# Nanobody replacements against a DUF3791 domain-containing protein

Target, a DUF3791 domain-containing protein from Bacillota: MSEQKKKIGFTVACVNEFAQQHNLSIQESFRYLFQFKGIAFIKENYEVEHTLDFGTIVEDLGILCRKNGGVL

Starting nanobody (VHH): QVQLQESGGGLVQAGGSLRLSCTTSGFTSSIASLSWFRQAPGEEREFVGAIRLDDGDTYYADSVKGRFTISRDNAKNTFYLQMNSLKTEDTAVYYCAAMAILPTSSGPNRIKYYWGQGTQVTVSS

Folding the sequences together gives this model.
Amino acid sequence: MSEQKKKIGFTVACVNEFAQQHNLSIQESFRYLFQFKGIAFIKENYEVEHTLDFGTIVEDLGILCRKNGGVL
Amino acid sequence: QVQLQESGGGLVQAGGSLRLSCTTSGFTSSIASLSWFRQAPGEEREFVGAIRLDDGDTYYADSVKGRFTISRDNAKNTFYLQMNSLKTEDTAVYYCAAMAILPTSSGPNRIKYYWGQGTQVTVSS
């Protein structure tokens, strides 16, 4: 499987897990993560983040997004 | 209805200080944070800093950390951006914003954003 396909699949999983943990639709989760640099963070930090459990990943996304104006 | 109104913008010399105010009204318990953004001409709107309403924690963009401070006065329904050690690159229109997490009766939460109209800050060399 190509590295790009692996990165896309991981990004989708992160969006889904973030949505579940924050009780958002998948659409709202993506919108939020995109607006507050969460999607960019996932792509730029794939090498580390894909090795972590999703609880830790969602926590990292929360911290990152709050530093960029997010409320979650 | 949620409303935000910025004030306190103006002209200031580099190295100087300025305090911006954001007066708020119509807030509900769904409002989760208050924040400041800025936009220079021809650039995208940039996050400056935020305060969470549940615990009072503050967050700042790296470009302003240590120079800018957010505070609230709940009795006046006002929050502030204290801007110290101003640089010419801080020149921008500054917007205050409120973010709400809105529960729904049967589905996932919705996120809604409310914006002020902005106040100009110009830092001269």

The target site includes a loop at Asn23 to Ser25, a helical face bearing Glu28, Tyr32 and Phe36, and the stretch from helical Arg66 to the tail residues Val71 and Leu72. The binder's CDR3 spans the loop, helical face and tail, while CDR1, CDR2 and framework Phe47 meet the C-terminal stretch. Numbering is sequential along each chain and follows no antibody scheme.

Nothing here is measured in a lab: every structure and effect is a computational prediction. Each mutant is compared with the parent sequence, the best design up to that point.

## R52G/N109Y

Binder Arg52, in CDR2, lies against target Arg66 despite their like charges and hydrogen-bonds to the target's Val71 backbone. Binder Asn109, in CDR3, pairs backbone to backbone with target Asn23.

Scored R52G/N109Y. Predicted verdict: a large loss. No reliable pose emerges, and the parent sequence stays. Glycine cannot supply arginine's side-chain contacts, a plausible cause, though the tyrosine may contribute.

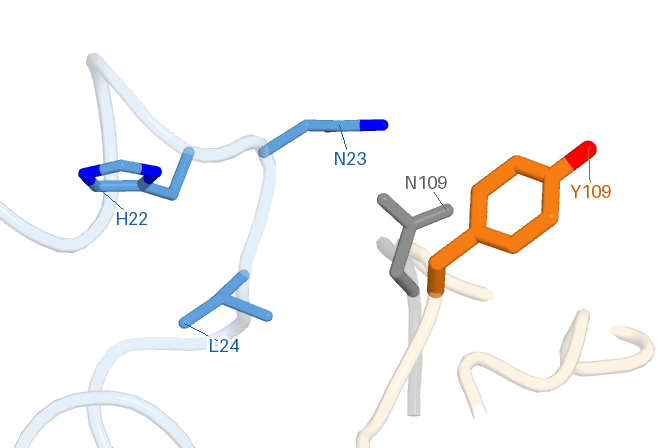
N109Y laid onto the parent pose, with the old side chain gray, the new one orange, and target His22, Asn23 and Leu24 blue. The close-ups each come from a single predicted structure, whose polar contacts are dashed; the description keeps to bonds found in a majority of the models.

## S33K/M99R

Binder Ser33, in CDR1, touches target Val71. Binder Met99, in CDR3, rests against target Phe36, Gly69 and Val71.

Following S33K/M99R, this binder is predicted to bind less tightly. It cannot be placed with confidence and is dropped. Charged groups are probably costly to bury on this nonpolar patch, and either replacement could be responsible.

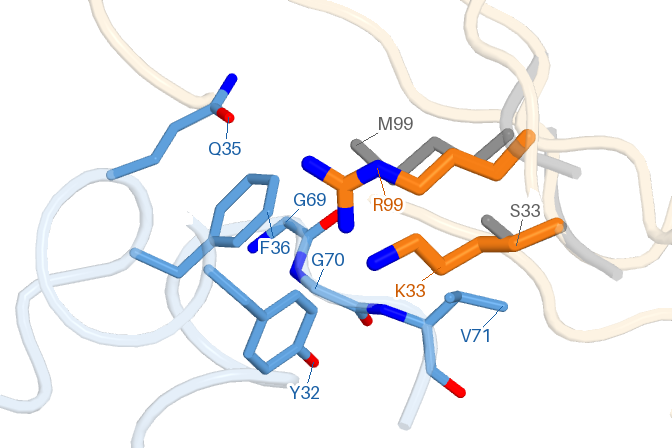
S33K/M99R laid onto the parent pose near target Phe36, Gly69 and Val71.

## A32Y

Binder Ala32, in CDR1, sits against target Val71.

A32Y binding outlook: likely negative, as computed. The pose becomes uncertain, and alanine is retained. A phenol ring may be too large for a space that suits a methyl group.

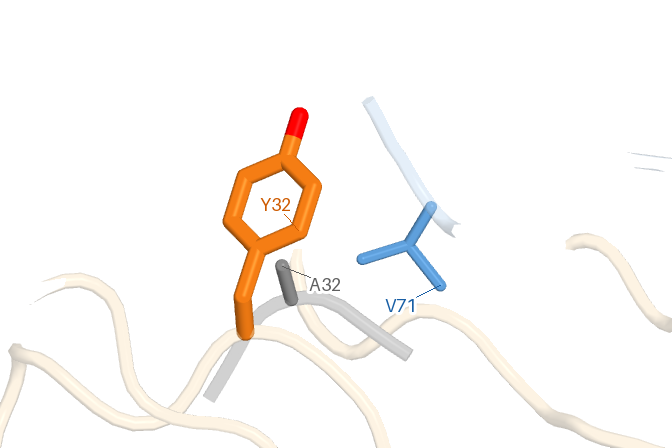
A32Y beside target Val71.

## Y59K/G107Y

Binder Tyr59, in CDR2, lies along target Arg66 and Lys67 and hydrogen-bonds to the arginine. Binder Gly107, in CDR3, only grazes target Asn23.

Scored Y59K/G107Y. Predicted verdict: a loss. The mutant has no dependable pose and is set aside. Lysine may be repelled by the two basic target residues, or replacing glycine may strain CDR3.

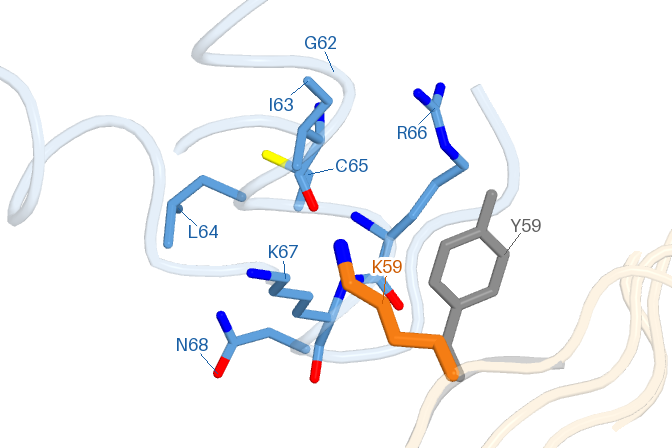
Y59K laid onto the parent pose beside target Gly62 to Asn68.

## S33Y/Y113S

Binder Ser33 contacts target Val71. Binder Tyr113, in CDR3, covers target Gln35 and Phe36 and hydrogen-bonds to the glutamine.

Following S33Y/Y113S, weaker binding is expected. The interface is unresolved, and neither replacement is kept. Serine would leave target Phe36 without its aromatic partner, while a rigid ring at binder position 33 could crowd the tail.

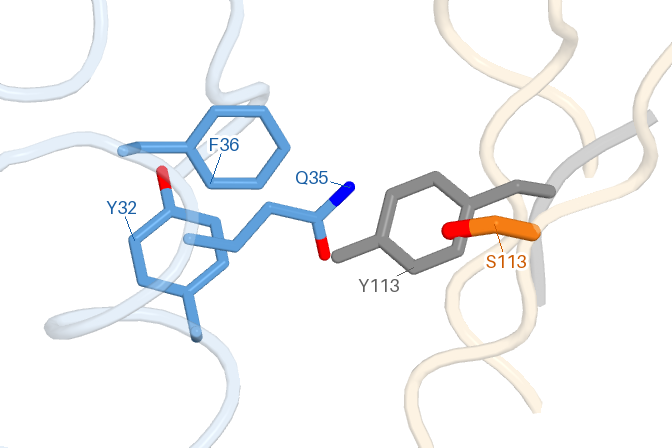
Y113S with target Tyr32, Gln35 and Phe36.

## S33M/P108R

Binder Ser33 meets target Val71, and binder Pro108, in CDR3, leans on target Leu24 and Ser25.

S33M/P108R binding outlook: likely positive, as modelled. This mutant becomes the parent sequence. Binder Met33 reaches target Gly70 as well as Val71, and binder Arg108 stays against target Ser25. New hydrogen bonds join the binder's Gly107 backbone to target Asn23 and binder Asn109 to the target's His22 backbone, although binder Ile111 loses touch with target Leu24.

Flexible, nonpolar methionine may fit the tail better, and removing proline may let CDR3 settle along the target loop. Their contributions cannot be separated.

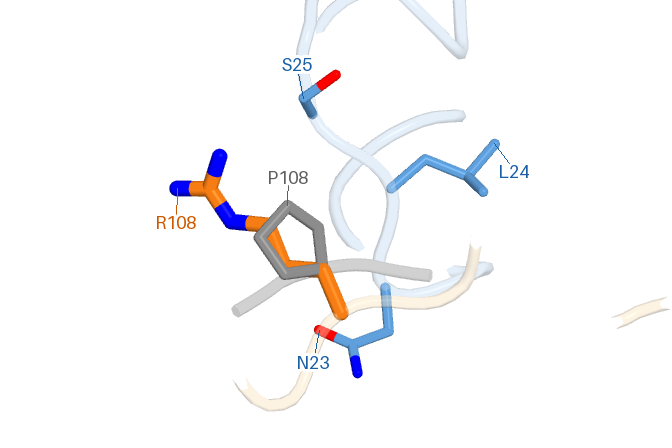
P108R with target Asn23, Leu24 and Ser25.

## R52T/R108N

Binder Arg52 hydrogen-bonds to the target's Val71 backbone, and binder Arg108 touches target Ser25.

Scored R52T/R108N. Predicted verdict: a large loss. No trustworthy complex emerges, and both arginines stay. Threonine is probably too short to reach the tail, though the asparagine may also matter.

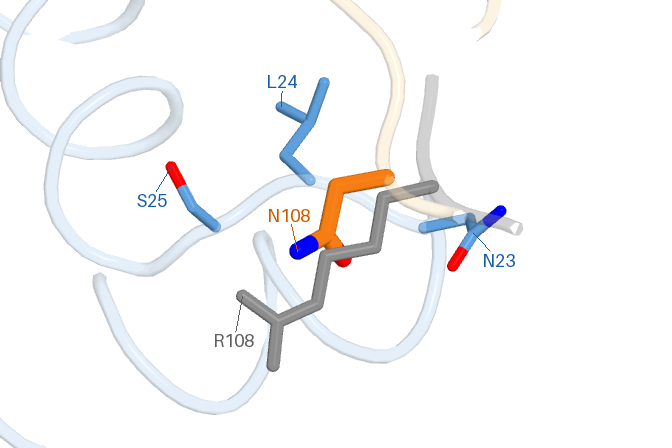
R108N beside target Asn23 to Ser25.

## R52Q/I111M

Binder Arg52 holds the tail's backbone. Binder Ile111, in CDR3, nestles among target Tyr32, Val71 and Leu72, with its backbone hydrogen-bonded to target Glu28.

Following R52Q/I111M, this binder is predicted to bind far less tightly. Its placement is uncertain, and the parent sequence stands. Glutamine has less reach than arginine, and methionine may fill the hollow less snugly than a branched residue.

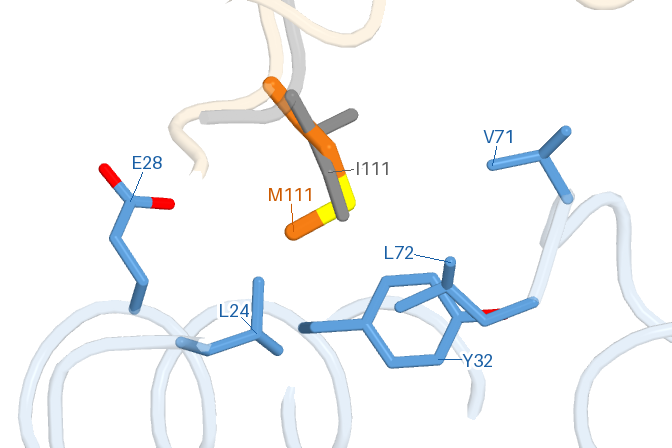
I111M among target Leu24, Glu28, Tyr32, Val71 and Leu72.

## R52E/G107T

Binder Arg52 sits near the like charge of target Arg66 while bonding to the tail. The binder's Gly107 backbone hydrogen-bonds to target Asn23.

R52E/G107T binding outlook: strongly negative in the prediction. The mutant lacks a reliable pose and is discarded. An opposite charge beside target Arg66 apparently does not offset the loss of arginine's reach, glycine's flexibility, or both.

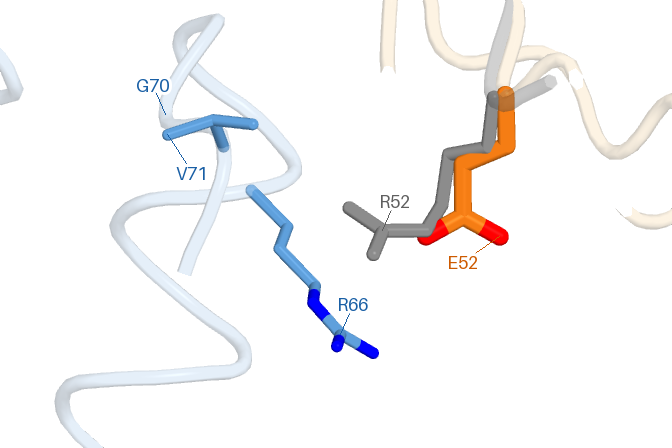
R52E laid onto the parent pose near target Arg66, Gly70 and Val71.

## R52K/N109R

Binder Arg52 bonds to the backbone of target Val71, and binder Asn109 to the backbones of target His22 and Asn23.

Scored R52K/N109R. Predicted verdict: neutral, so the parent sequence stays. Binder Arg109 preserves both loop bonds, while binder Lys52 only brushes target Val71. Arginine's hydrogen bond to the tail thus seems dispensable here, perhaps because a long side chain still occupies the space.

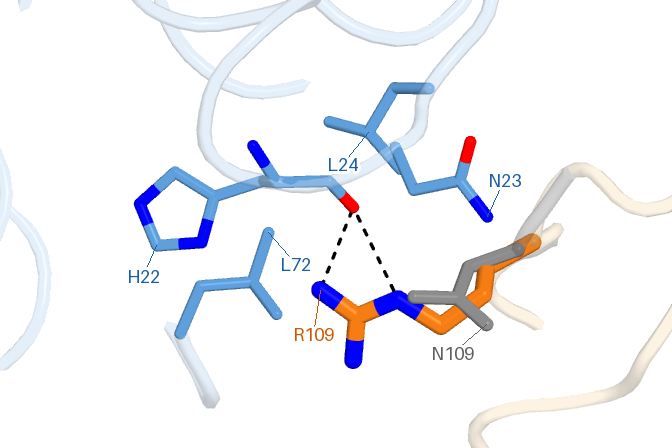
N109R with target His22, Asn23, Leu24 and Leu72.

## R52G/G107A

Binder Arg52 reaches the target's Val71 backbone, and binder Gly107 bonds to target Asn23.

Following R52G/G107A, much weaker binding is expected. No pose is well defined, and the pair is dropped. R52G now fares badly with two different partners, which points toward the missing side chain without isolating it.

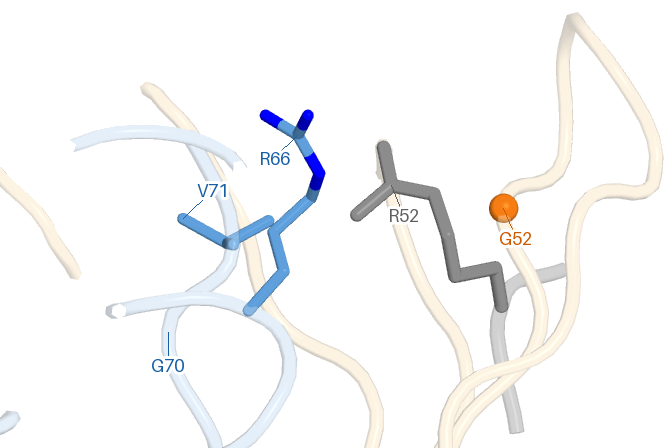
R52G with target Arg66, Gly70 and Val71.

## I101V

Binder Ile101, in CDR3, contacts target Val71 and Leu72.

I101V binding outlook: likely neutral, as computed. Isoleucine stays. The smaller valine still touches target Val71 but no longer Leu72, suggesting that this second contact adds little.

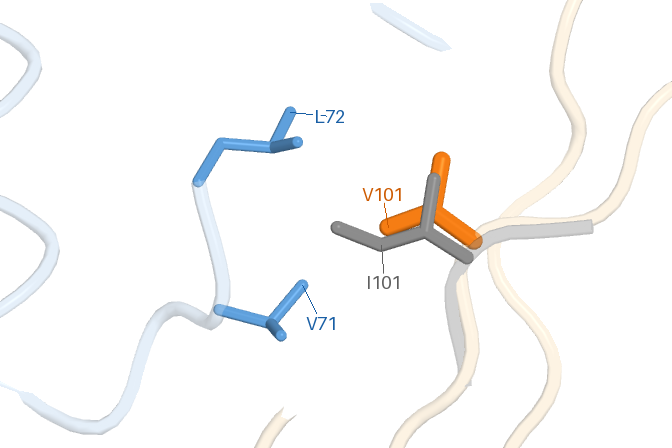
I101V beside target Val71 and Leu72.

## M33S/R52A

Binder Met33 covers target Gly70 and Val71, and binder Arg52 bonds to that valine's backbone.

Scored M33S/R52A. Predicted verdict: a large loss. The complex cannot be modelled confidently, and neither replacement is kept. Shortening both side chains probably removes too much support from the tail.

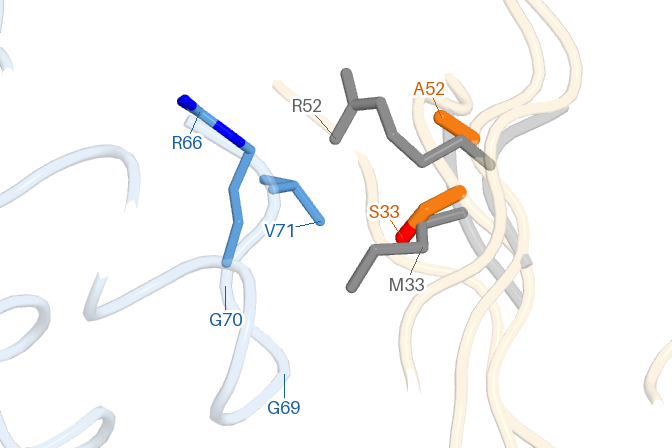
M33S/R52A with target Arg66, Gly69, Gly70 and Val71.

## M99W

Binder Met99 lies against target Phe36 and Val71.

Following M99W, this binder is predicted to bind less tightly, so methionine remains. Tryptophan keeps both contacts and adds a hydrogen bond to the target's Gly69 backbone. The contacts do not explain the loss, though crowding by the large ring is one possibility.

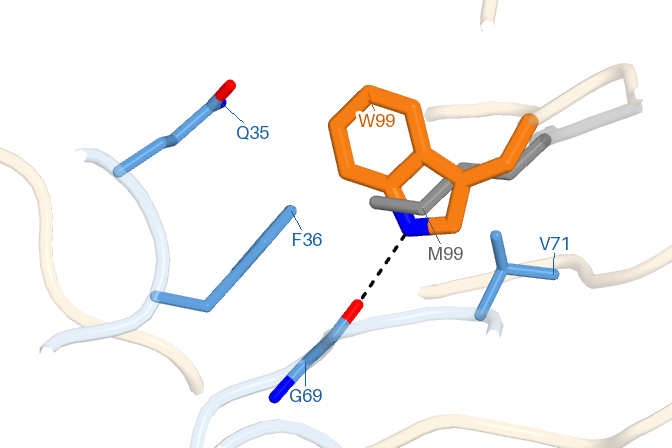
M99W with target Gln35, Phe36, Gly69 and Val71.

## M99G/I111L

Binder Met99 touches target Phe36 and Val71. Binder Ile111 meets target Tyr32, Val71 and Leu72 and bonds through its backbone to target Glu28.

M99G/I111L binding outlook: likely positive, as modelled. Both replacements enter the parent sequence. Binder Gly99 hardly reaches target Val71, but binder Tyr113 now rests on that valine. Binder Leu111 keeps the isoleucine's contacts and adds packing against target Leu24 and Glu28.

Leucine branches farther from the backbone and may suit the hollow better, while glycine may make room for the tyrosine. Neither can be credited alone.

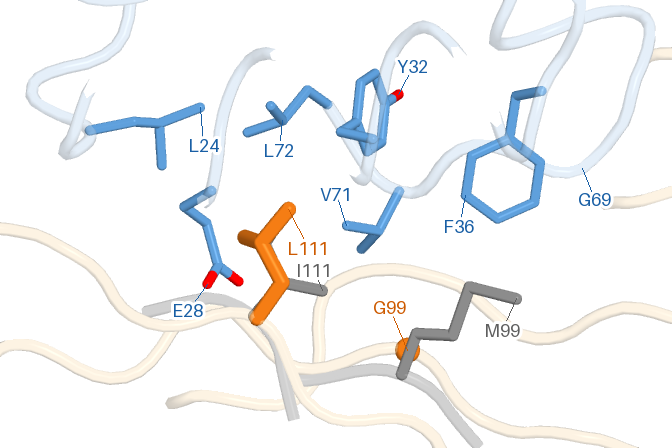
M99G/I111L among target Leu24, Glu28, Tyr32, Phe36, Val71 and Leu72.

## R52Y

Binder Arg52 presses against the like-charged target Arg66 and hydrogen-bonds to the target's Val71 backbone.

Scored R52Y. Predicted verdict: a gain, carried into the parent sequence. Binder Tyr52 lies across target Arg66, Gly70 and Val71 and hydrogen-bonds to the glycine's backbone. Binder Asp54 and Asp55 now form salt bridges with target Arg66, while binder Met33 gives up target Gly70.

The neutral ring probably preserves bulk against the tail while removing repulsion, letting the CDR2 aspartates engage the target's arginine.

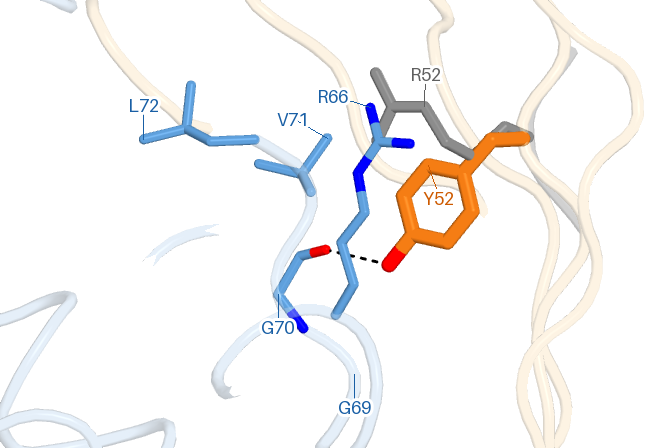
R52Y with target Arg66 and Gly69 to Leu72.

## Y52H/D55P

Binder Tyr52 covers target Arg66, Gly70 and Val71, and binder Asp55 forms a salt bridge with that arginine.

Following Y52H/D55P, this binder is expected to bind about as tightly as the parent sequence, which is retained. Binder His52 still contacts target Arg66 and Val71 and bonds to the target's Gly70 backbone. Binder Pro55 makes no lasting contact and both salt bridges disappear, but binder Tyr59 gains a hydrogen bond to target Arg66. That bond may compensate, or the ring may matter more than the bridges.

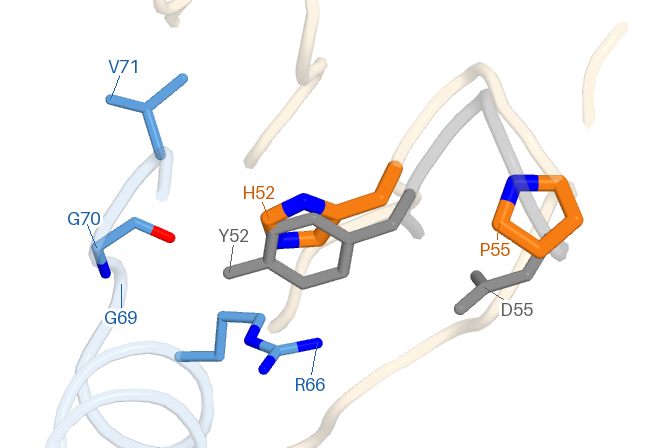
Y52H/D55P with target Arg66, Gly69, Gly70 and Val71.

## S33M/R52Y/M99G/P108R/I111L

The best design overall: QVQLQESGGGLVQAGGSLRLSCTTSGFTSSIAMLSWFRQAPGEEREFVGAIYLDDGDTYYADSVKGRFTISRDNAKNTFYLQMNSLKTEDTAVYYCAAGAILPTSSGRNRLKYYWGQGTQVTVSS

It has a confidently modelled interface and is predicted to bind far better than the starting nanobody.

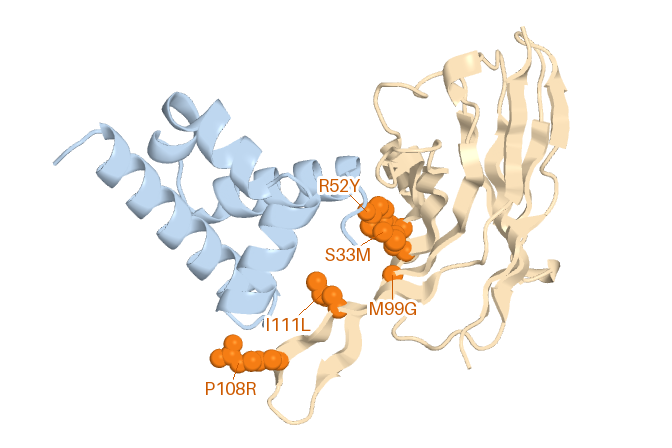
The whole final complex, with the target pale blue, the binder pale orange and side chains that differ from the start as orange spheres.

## What this target wants

The predictions favor uncharged, largely nonpolar packing around target Val71, supplied by binder Met33, Tyr52, Ile101, Leu111 and Tyr113. Valine also serves at binder position 101. Leucine at 111, paired with glycine at 99, does well, bridging the target's loop, helix and tail.

Beside target Arg66, they favor tyrosine at binder position 52, with histidine tolerated alongside D55P. Binder Tyr59 and Phe47 cover the neighboring surface, while the aspartate salt bridges appear replaceable. Along target His22 to Ser25, binder positions 108 and 109 hydrogen-bond to the target backbone, with asparagine or arginine workable at 109.

The predictions disfavor tyrosine at binder position 32 and tryptophan at 99. Paired replacements also argue against glycine, alanine, threonine, glutamine or glutamate at 52, positive charges at 33 and 99, replacing Gly107, and giving up Tyr59 or Tyr113, although none of those effects is isolated.